Designing a minibinder against a sigma-70 region 4 domain-containing protein

This site asks a binder to cover a surface of mixed chemistry, where strands carrying aromatic, polar and acidic side chains lie beside a hydrophobic patch of helix. Burying nonpolar surface is generally favorable, but polar groups that lose their water need new partners. The target is an RNA polymerase sigma-70 region 4 domain-containing protein from Actinomycetaceae, and the binder is a helical protein of 80 residues.

Target sequence: MSRTHVRAFRDHGWWGLELTVNGEIYHSQARRLDEISDIVADALNLLNIENHGFDLVIDVGSTAETIAQAKKLSRQAHELQARASQATREAAASLRSSGMTVREVAEIMELSPGRISKILQTA

Starting binder sequence: SALKLFMKLAGEMPPGFYGYGEAIMHILREAKRTGRVEEAAELLREEFRAFKEELRVPDPEAVNAVLEMLIEALREEARQ

The predicted pose of the binder on its target:
């Protein structure tokens, strides 16, 4: 399973995008960082590569420690979200294995029954 | 494909190029959709000329080589 690794760097008013996937490096560009997810999806589709998500590193050059701190916090947020998703899947599976219905699991975990059903399908 | 080739070669272009890359990728994408290869070649030449002039590229022959590779890739793609 190969995830795409994206490095976004500043280039003359644009974000240059360096996409590393399956040992190859590809290039694209964005006006704003909030476009990157769609641009990466588009690029992978054009390359006929399945989209398994991506990791993002924002590279602002030799700039101050404040930017380094922002990058660190962004990485930590991504890691926490991944851990929370895994914990949610494990909890739902455990409750289901104990004999609870999807509706009961949803009530306990404070998620919708549809969400729980979807989580358990991908486990 | 011409689009895949461009995405690999864009990293070798001079600083400031990524702002032009969006227009170039659009031209390549439209050429694939419509099959109008020679029209796309003309648009690519215009975009590369603008980019070379705006950025005062030090080695315009290297940039021209990339342009010609893209045009040939478009022509080859259209023959299939």
């Amino acid at each position: 399973m190969s995830r795409t690794h994206v490095r976004a760097f500043r280039d003359h008013g644009w974000w240059g995008l360096e996409l590393t996937v399956n040992g190859e490096i590809y290039h694209s560009q964005a006006r704003r960082l909030d476009e990157i997810s769609d641009i990466v999806a588009d690029a992978l589709n054009l390359l006929n590569i399945e989209n398994h998500g991506f990791d993002l590193v924002i590279d602002v050059g030799s700039t101050a420690e404040t930017i380094a701190q922002a990058k660190k916090l962004s990485r930590q947020a991504h890691e926490l979200q991944a851990r929370a998703s895994q914990a949610t899947r494990e909890a739902a599976a455990s409750l289901r294995s104990s004999g609870m219905t999807v509706r009961e699991v949803a009530e306990i975990m404070e998620l919708s029954p549809g969400r729980i059903s979807k989580i358990l399908q991908t486990a | 494909s011409a689009l895949k080739l461009f995405m690999k070669l864009a990293g070798e272009m001079p600083p400031g190029f990524y702002g032009y890359g969006e227009a170039i990728m659009h031209i390549l994408r439209e050429a694939k959709r419509t099959g109008r290869v020679e029209e796309a070649a003309e648009l690519l030449r215009e975009e590369f000329r603008a980019f070379k002039e705006e950025l005062r590229v030090p080695d315009p022959e290297a940039v021209n080589a990339v342009l010609e590779m893209l045009i040939e890739a478009l022509r080859e793609e259209a023959r299939q």

All structures here are computer models, and every effect on binding is predicted from them rather than measured. Each step alters the template, meaning the best design so far, and is compared with it.

1. In the binder's first helix, Lys8 forms a salt bridge with target Glu24 and rests on Tyr26, while Ala10 touches target His27. Would leucine in place of Lys8, with tyrosine in place of Ala10, count as affinity-maturing? No, predicted affinity erodes severely. No reliable bound arrangement emerges. The lost charge pair or the added bulk could be responsible, but the two cannot be separated here.

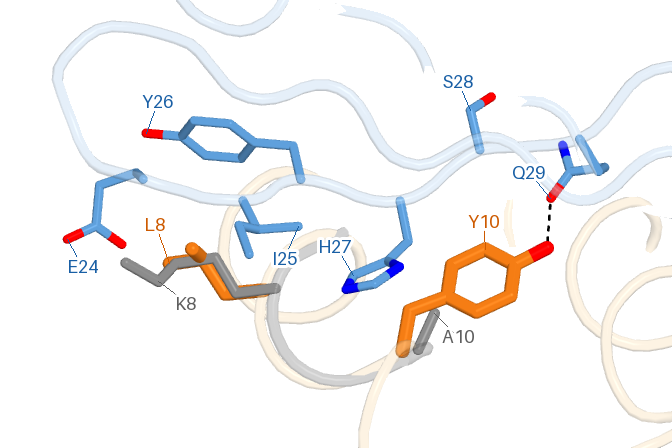
Leucine in place of Lys8 and tyrosine in place of Ala10 near target Glu24, Tyr26 and His27, with old side chains gray, new ones orange and target residues blue. These views use one predicted model apiece and draw its polar contacts as dashes; the text counts only contacts that most of the models share.

2. Gly19, in the binder's second helix, just grazes target Trp14. Does aspartate in place of Gly19 make this a weaker binder? Yes, it is predicted to be far weaker. The complex cannot be modelled with confidence, perhaps because a charged side chain is hard to accommodate so near the tryptophan ring.

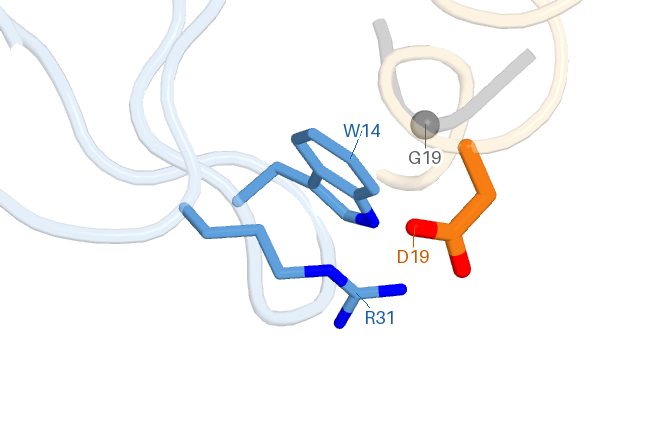
Aspartate in place of Gly19, overlaid on the template's pose, near target Trp14 and Arg31.

3. Gly21, in the same helix, makes faint contact with target Gln29. Is proline in place of Gly21 likely to harm binding? Yes, the predicted harm is large. The binder finds no convincing position on the target. Proline restricts the backbone and has no amide hydrogen, so it may distort the helix at this point.

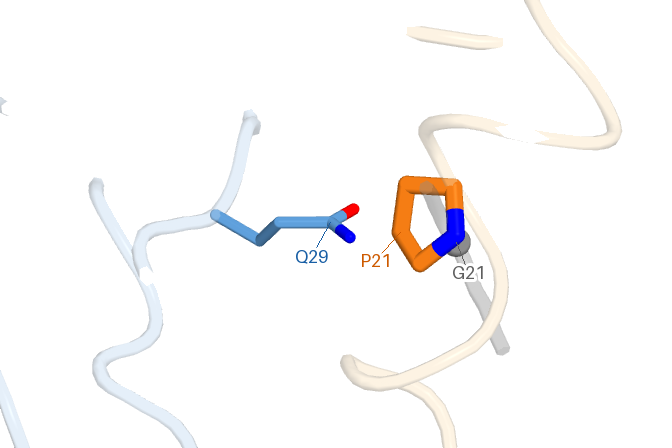
Proline in place of Gly21, beside target Gln29.

4. Ala10 offers target His27 only a methyl group from the binder's first helix. Would passing over methionine in place of Ala10 mean missing a better binder? Yes, it is predicted to bind better, and it joins the template. Met10 lies against both His27 and Ser28 of the target, which suggests that its long, flexible side chain covers strand surface beyond alanine's reach.

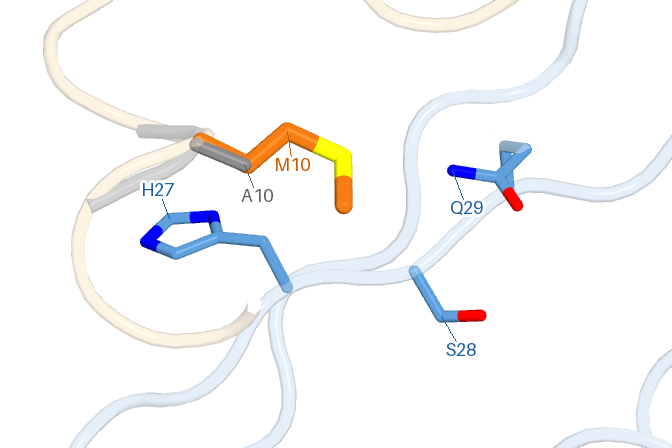
Methionine in place of Ala10, with target His27, Ser28 and Gln29.

5. Leu3 in the binder's first helix sits against target Leu46, and Pro15 in the following loop brushes target Asp11 and His12. What happens to binding with glutamate in place of both Leu3 and Pro15? It is predicted to go down. Both positions keep their neighbors, so chemistry may be the issue: one carboxylate meets a hydrophobic side chain, and the other lies near an acid. Either could be costly.

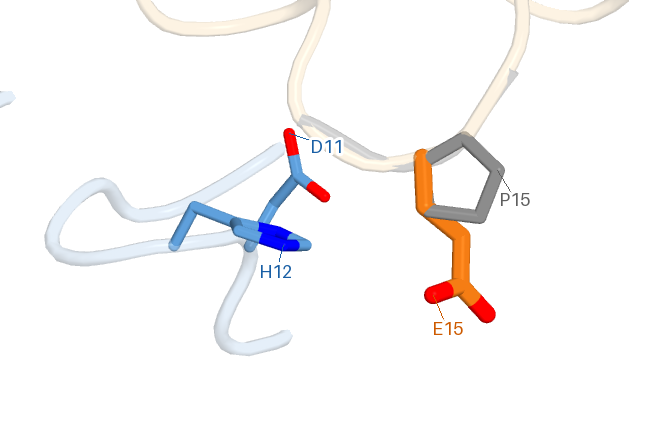
Glutamate in place of Pro15, near target Asp11 and His12.

6. Met7, in the binder's first helix, nestles against target Tyr26, Ala43 and Leu47 and shares a backbone hydrogen bond with His27. Tyr18, in the second helix, covers target Phe9, Asp11, Gly16, His27, Ser28 and Gln29, hydrogen bonding to His27 and, through backbone, to Asp11 and Gln29. Does phenylalanine in place of Met7, with threonine in place of Tyr18, raise binding? It doesn't; it lowers predicted binding greatly. No dependable model of the complex results, plausibly because two well-connected side chains change shape at once.

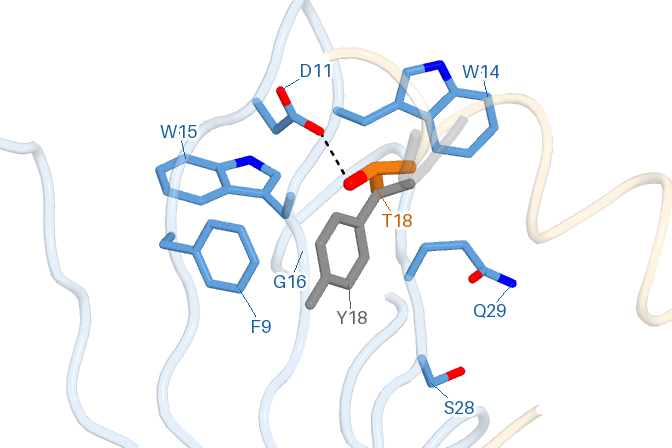
Threonine in place of Tyr18, with target Phe9, Asp11, Trp14 and Gln29.

7. Lys4, in the binder's first helix, lies along target Tyr26 and Leu47. Would methionine in place of Lys4 mature affinity? No, computed affinity falls. Met4 keeps the contact with Leu47 but loses Tyr26. Lysine may suit this spot because its hydrocarbon stem and charged tip can both interact favorably with an aromatic ring.

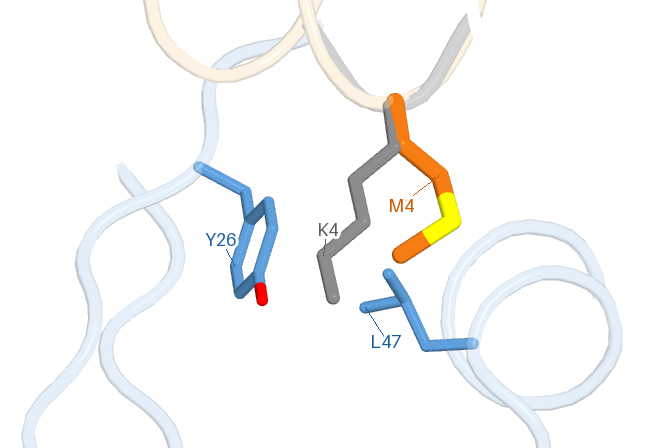
Methionine in place of Lys4, beside target Tyr26 and Leu47.

8. The binder's Tyr18 spans the target's strands, from Phe9 and Asp11 across to His27, Ser28 and Gln29. Does serine in place of Tyr18 weaken the binder? Yes, modelled binding is weaker. Ser18 keeps the backbone hydrogen bond to target Asp11, adds another bond to it and touches Trp14, but tyrosine's other contacts vanish. Binder Leu3 also leaves target Leu46. A local hydrogen bond apparently cannot replace the ring's broad coverage.

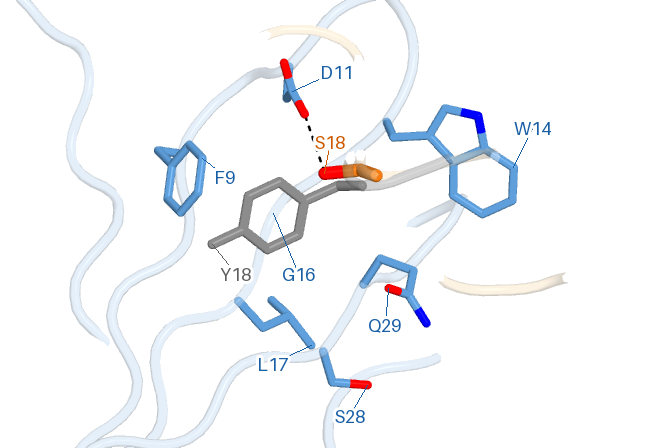
Serine in place of Tyr18, with target Phe9, Asp11, Trp14 and Gln29.

9. In the binder's first helix, Lys8 engages target Glu24 and Tyr26, and Met10 meets target His27 and Ser28. Is tyrosine in place of Lys8, with threonine in place of Met10, likely to be harmful? Yes, it is predicted to be very harmful. The binder's placement becomes uncertain. Tyrosine cannot form the salt bridge, and threonine is shorter than methionine and less suited to a helix, so both may contribute.

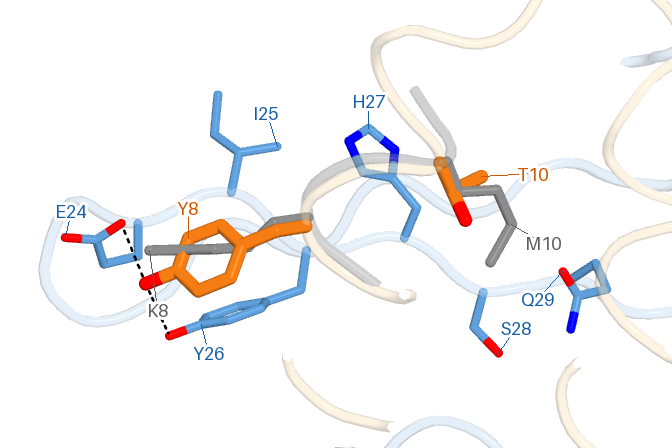
Tyrosine in place of Lys8 and threonine in place of Met10, along target residues Glu24 to Gln29.

10. On that same helix, Lys4 contacts target Tyr26 and Leu47, while Gly11 scarcely reaches target His27. Would skipping leucine in place of Lys4, with serine in place of Gly11, mean missing a better binder? No, predicted binding declines steeply. Leu4 trades target Tyr26 for Leu46, and Ser11 presses against His27. Meanwhile, binder Met7 loses target Ala43 and Leu47, and binder Tyr18 no longer packs against His27. The pair seems to gain local contacts by unseating more valuable ones.

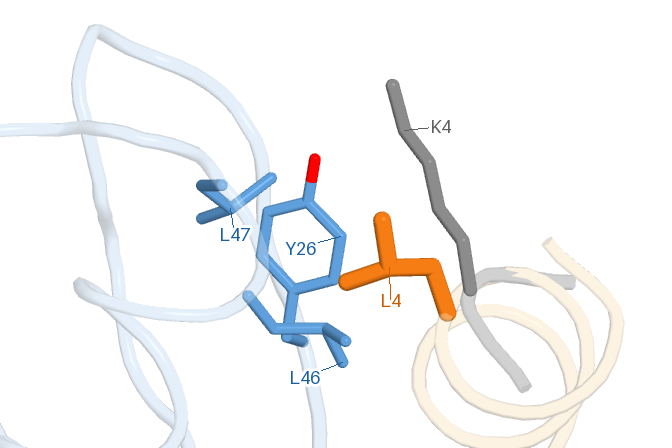
Leucine in place of Lys4, near target Tyr26, Leu46 and Leu47.

11. Gly19 of the binder's second helix has only a glancing contact with target Trp14. What happens to binding with methionine in place of Gly19? It is expected to drop. Met19 rests on Trp14, and binder Arg29 gains a salt bridge with target Asp42, so the contacts do not explain the loss. Taken with the aspartate result, this hints that the position prefers no side chain.

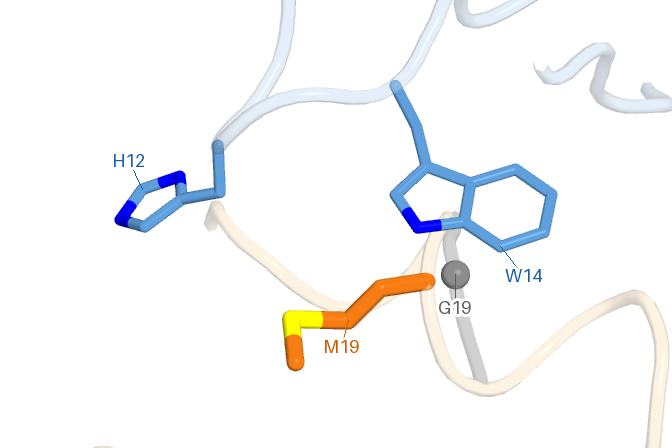
Methionine in place of Gly19, near target His12 and Trp14.

12. Binder Lys8 pairs with target Glu24 and leans on Tyr26. Does asparagine in place of Lys8 raise binding? It doesn't; predicted binding is lower. Asn8 gives up both contacts for a hydrogen bond to the backbone of target Ile25, and binder Arg29 pairs with target Asp42. These gains evidently fall short, suggesting that lysine's reach and positive charge matter here.

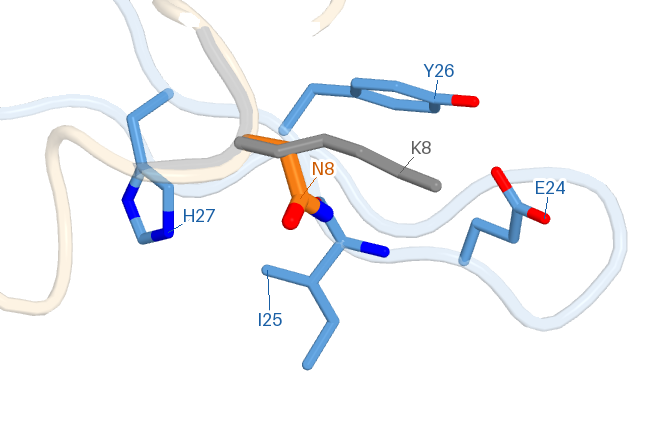
Asparagine in place of Lys8, with target Glu24, Ile25 and Tyr26.

13. Binder Met10 covers target His27 and Ser28, and the binder's loop residue Gly16 makes backbone hydrogen bonds to target Asp11 and His12. Would tyrosine in place of Met10, with aspartate in place of Gly16, be affinity-maturing? No, computed affinity falls sharply. There is no trustworthy complex to inspect. Aspartate could repel Asp11 or strain the loop, and the rigid tyrosine could fit poorly, but neither is tested alone.

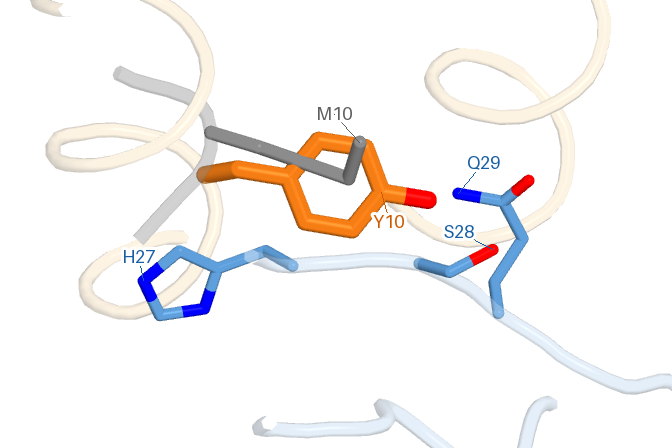
Tyrosine in place of Met10, overlaid on the template's pose, with target His27, Ser28 and Gln29.

14. In the binder's second helix, Glu22 touches target Trp14 and Gln29, with a backbone hydrogen bond to the latter, while Met25 skims target Ser28 and Gln29. Does methionine in place of Glu22, with valine in place of Met25, give a weaker binder? Yes, the prediction is weaker binding. Met22 retains only Trp14, and Val25 lightly brushes target Leu46. Both positions lose Gln29, which may account for the decline.

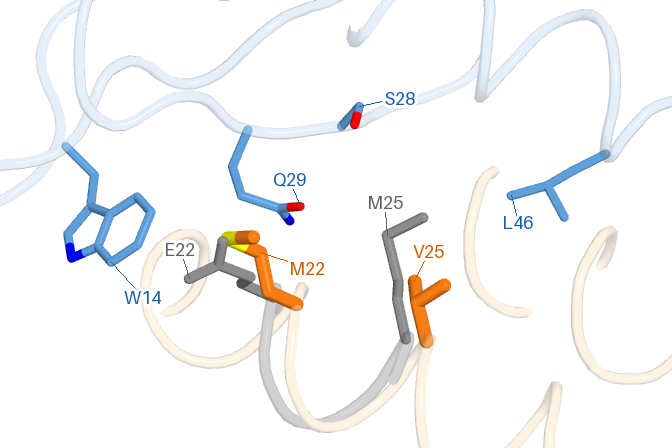
Methionine in place of Glu22 and valine in place of Met25, with target Trp14, Ser28, Gln29 and Leu46.

15. Binder Met10 rests on target His27 and Ser28, and Pro15 in the loop grazes target Asp11 and His12. Is alanine in place of Met10, with aspartate in place of Pro15, likely to hurt binding? Yes, a large loss is predicted. No clear binding mode remains. Since the starting design forms an interface with Ala10, Asp15 probably adds damage of its own, perhaps by loosening the loop or repelling target Asp11.

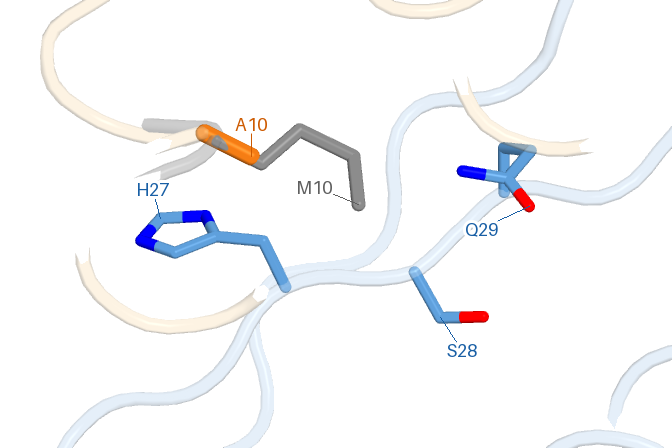
Alanine in place of Met10, overlaid on the template's pose, with target His27, Ser28 and Gln29.

16. Leu55, in the binder's third helix, only just reaches target His12, and Met69, in the fourth, has no consistent target contact. Would leaving out methionine in place of Leu55, with arginine in place of Met69, mean missing a better binder? Yes, predicted binding improves, and both substitutions enter the template. Met55 settles against His12, while Arg69 stays off the interface. Methionine's longer reach is a plausible cause, although an indirect effect of Arg69 cannot be excluded.

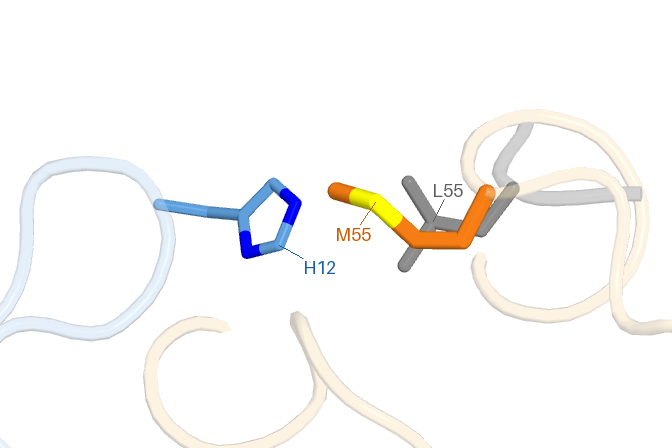
Methionine in place of Leu55, beside target His12.

17. Gly11, late in the binder's first helix, lies at the fringe of target His27. What happens to binding with proline in place of Gly11? It is predicted to stay about level, and the template is unchanged. Pro11 makes fuller contact with His27, but binder Tyr18 loses target Ser28. The gain and loss may roughly cancel.

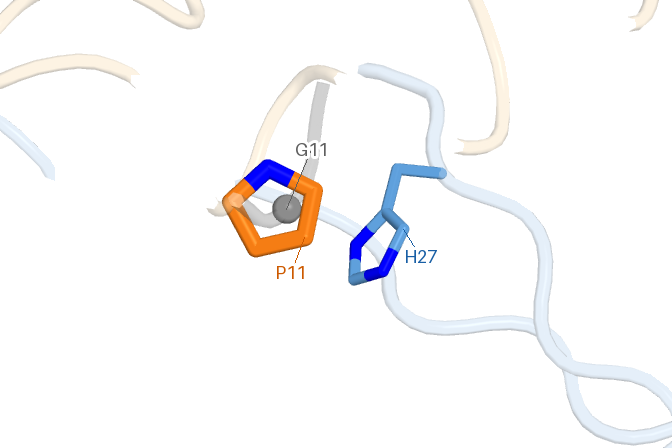
Proline in place of Gly11, beside target His27.

18. Binder Met7 sits among target Tyr26, Ala43 and Leu47, with its backbone bonded to that of His27. Does glutamine in place of Met7 raise binding? It doesn't; modelled binding is much lower. Gln7 keeps the backbone bond, Tyr26 and Leu47 but loses Ala43. Binder Leu3 and Glu22 also part from target Leu46 and Trp14, respectively. Glutamine is close to methionine in size, so its polar amide probably suits this hydrophobic patch poorly.

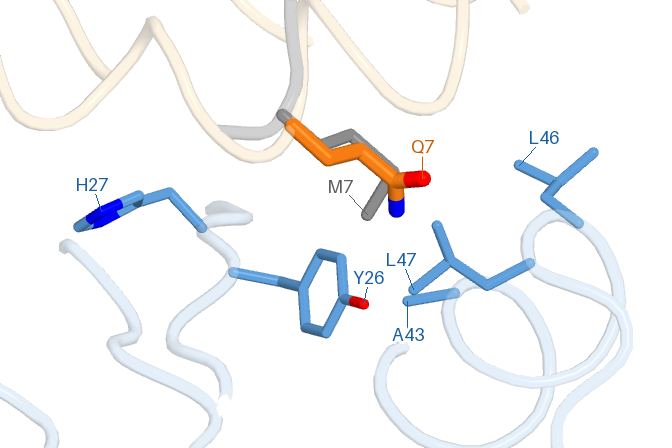
Glutamine in place of Met7, among target Tyr26, His27, Ala43 and Leu47.

19. Glu22, in the binder's second helix, lies against target Trp14 and Gln29. Would proline in place of Glu22 be affinity-maturing? Yes, predicted affinity rises, and the substitution is kept. Pro22 touches the same two residues, so the contacts alone do not explain the gain. Its compact nonpolar ring may suit the tryptophan better than a flexible, charged chain does, while still reaching Gln29.

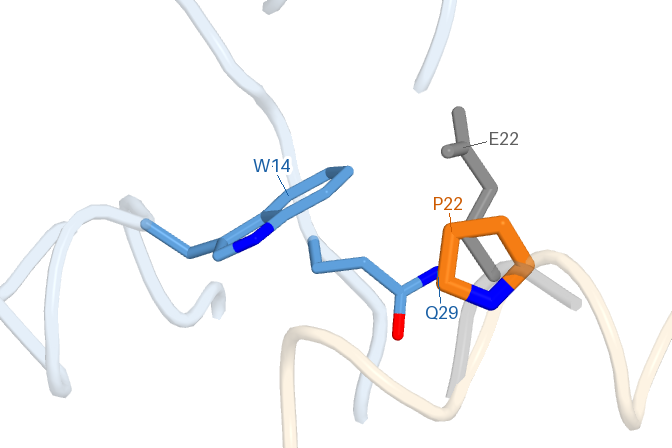
Proline in place of Glu22, with target Trp14 and Gln29.

The best design overall is the one from step 19, carrying Met10, Pro22, Met55 and Arg69. It is predicted to bind far better than the starting design, and its interface is modelled with confidence.

Final binder sequence: SALKLFMKLMGEMPPGFYGYGPAIMHILREAKRTGRVEEAAELLREEFRAFKEEMRVPDPEAVNAVLERLIEALREEARQ

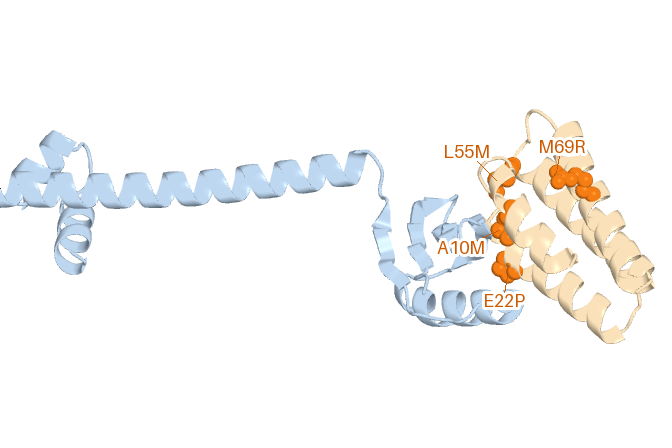
The final complex, with the target pale blue, the binder pale orange and the side chains that differ from the start as orange spheres.

The predictions favor a binder built around two anchors. One is a hydrophobic methionine at position 7, set against target Tyr26, Ala43 and Leu47. The other is a tyrosine at position 18, spanning the strands and hydrogen bonding to target His27. Around them, the models prefer lysines at binder positions 4 and 8, both touching target Tyr26 and the second pairing with Glu24. Binder Leu3 covers target Leu46, and the binder's loop holds on through backbone hydrogen bonds, from Gly16 to target Asp11 and His12 and from Phe17 to Asp11.

Predicted gains come with nonpolar side chains beside this core: methionine at binder position 10 against target His27, proline at 22 against target Trp14 and Gln29, and possibly methionine at 55 against target His12, tested only alongside Arg69. The predictions argue against making position 7 polar, shrinking Tyr18, replacing either lysine, enlarging Gly19 or putting proline at 21. Acidic residues in the loop facing target Asp11 also look unfavorable, though that evidence comes only from paired substitutions.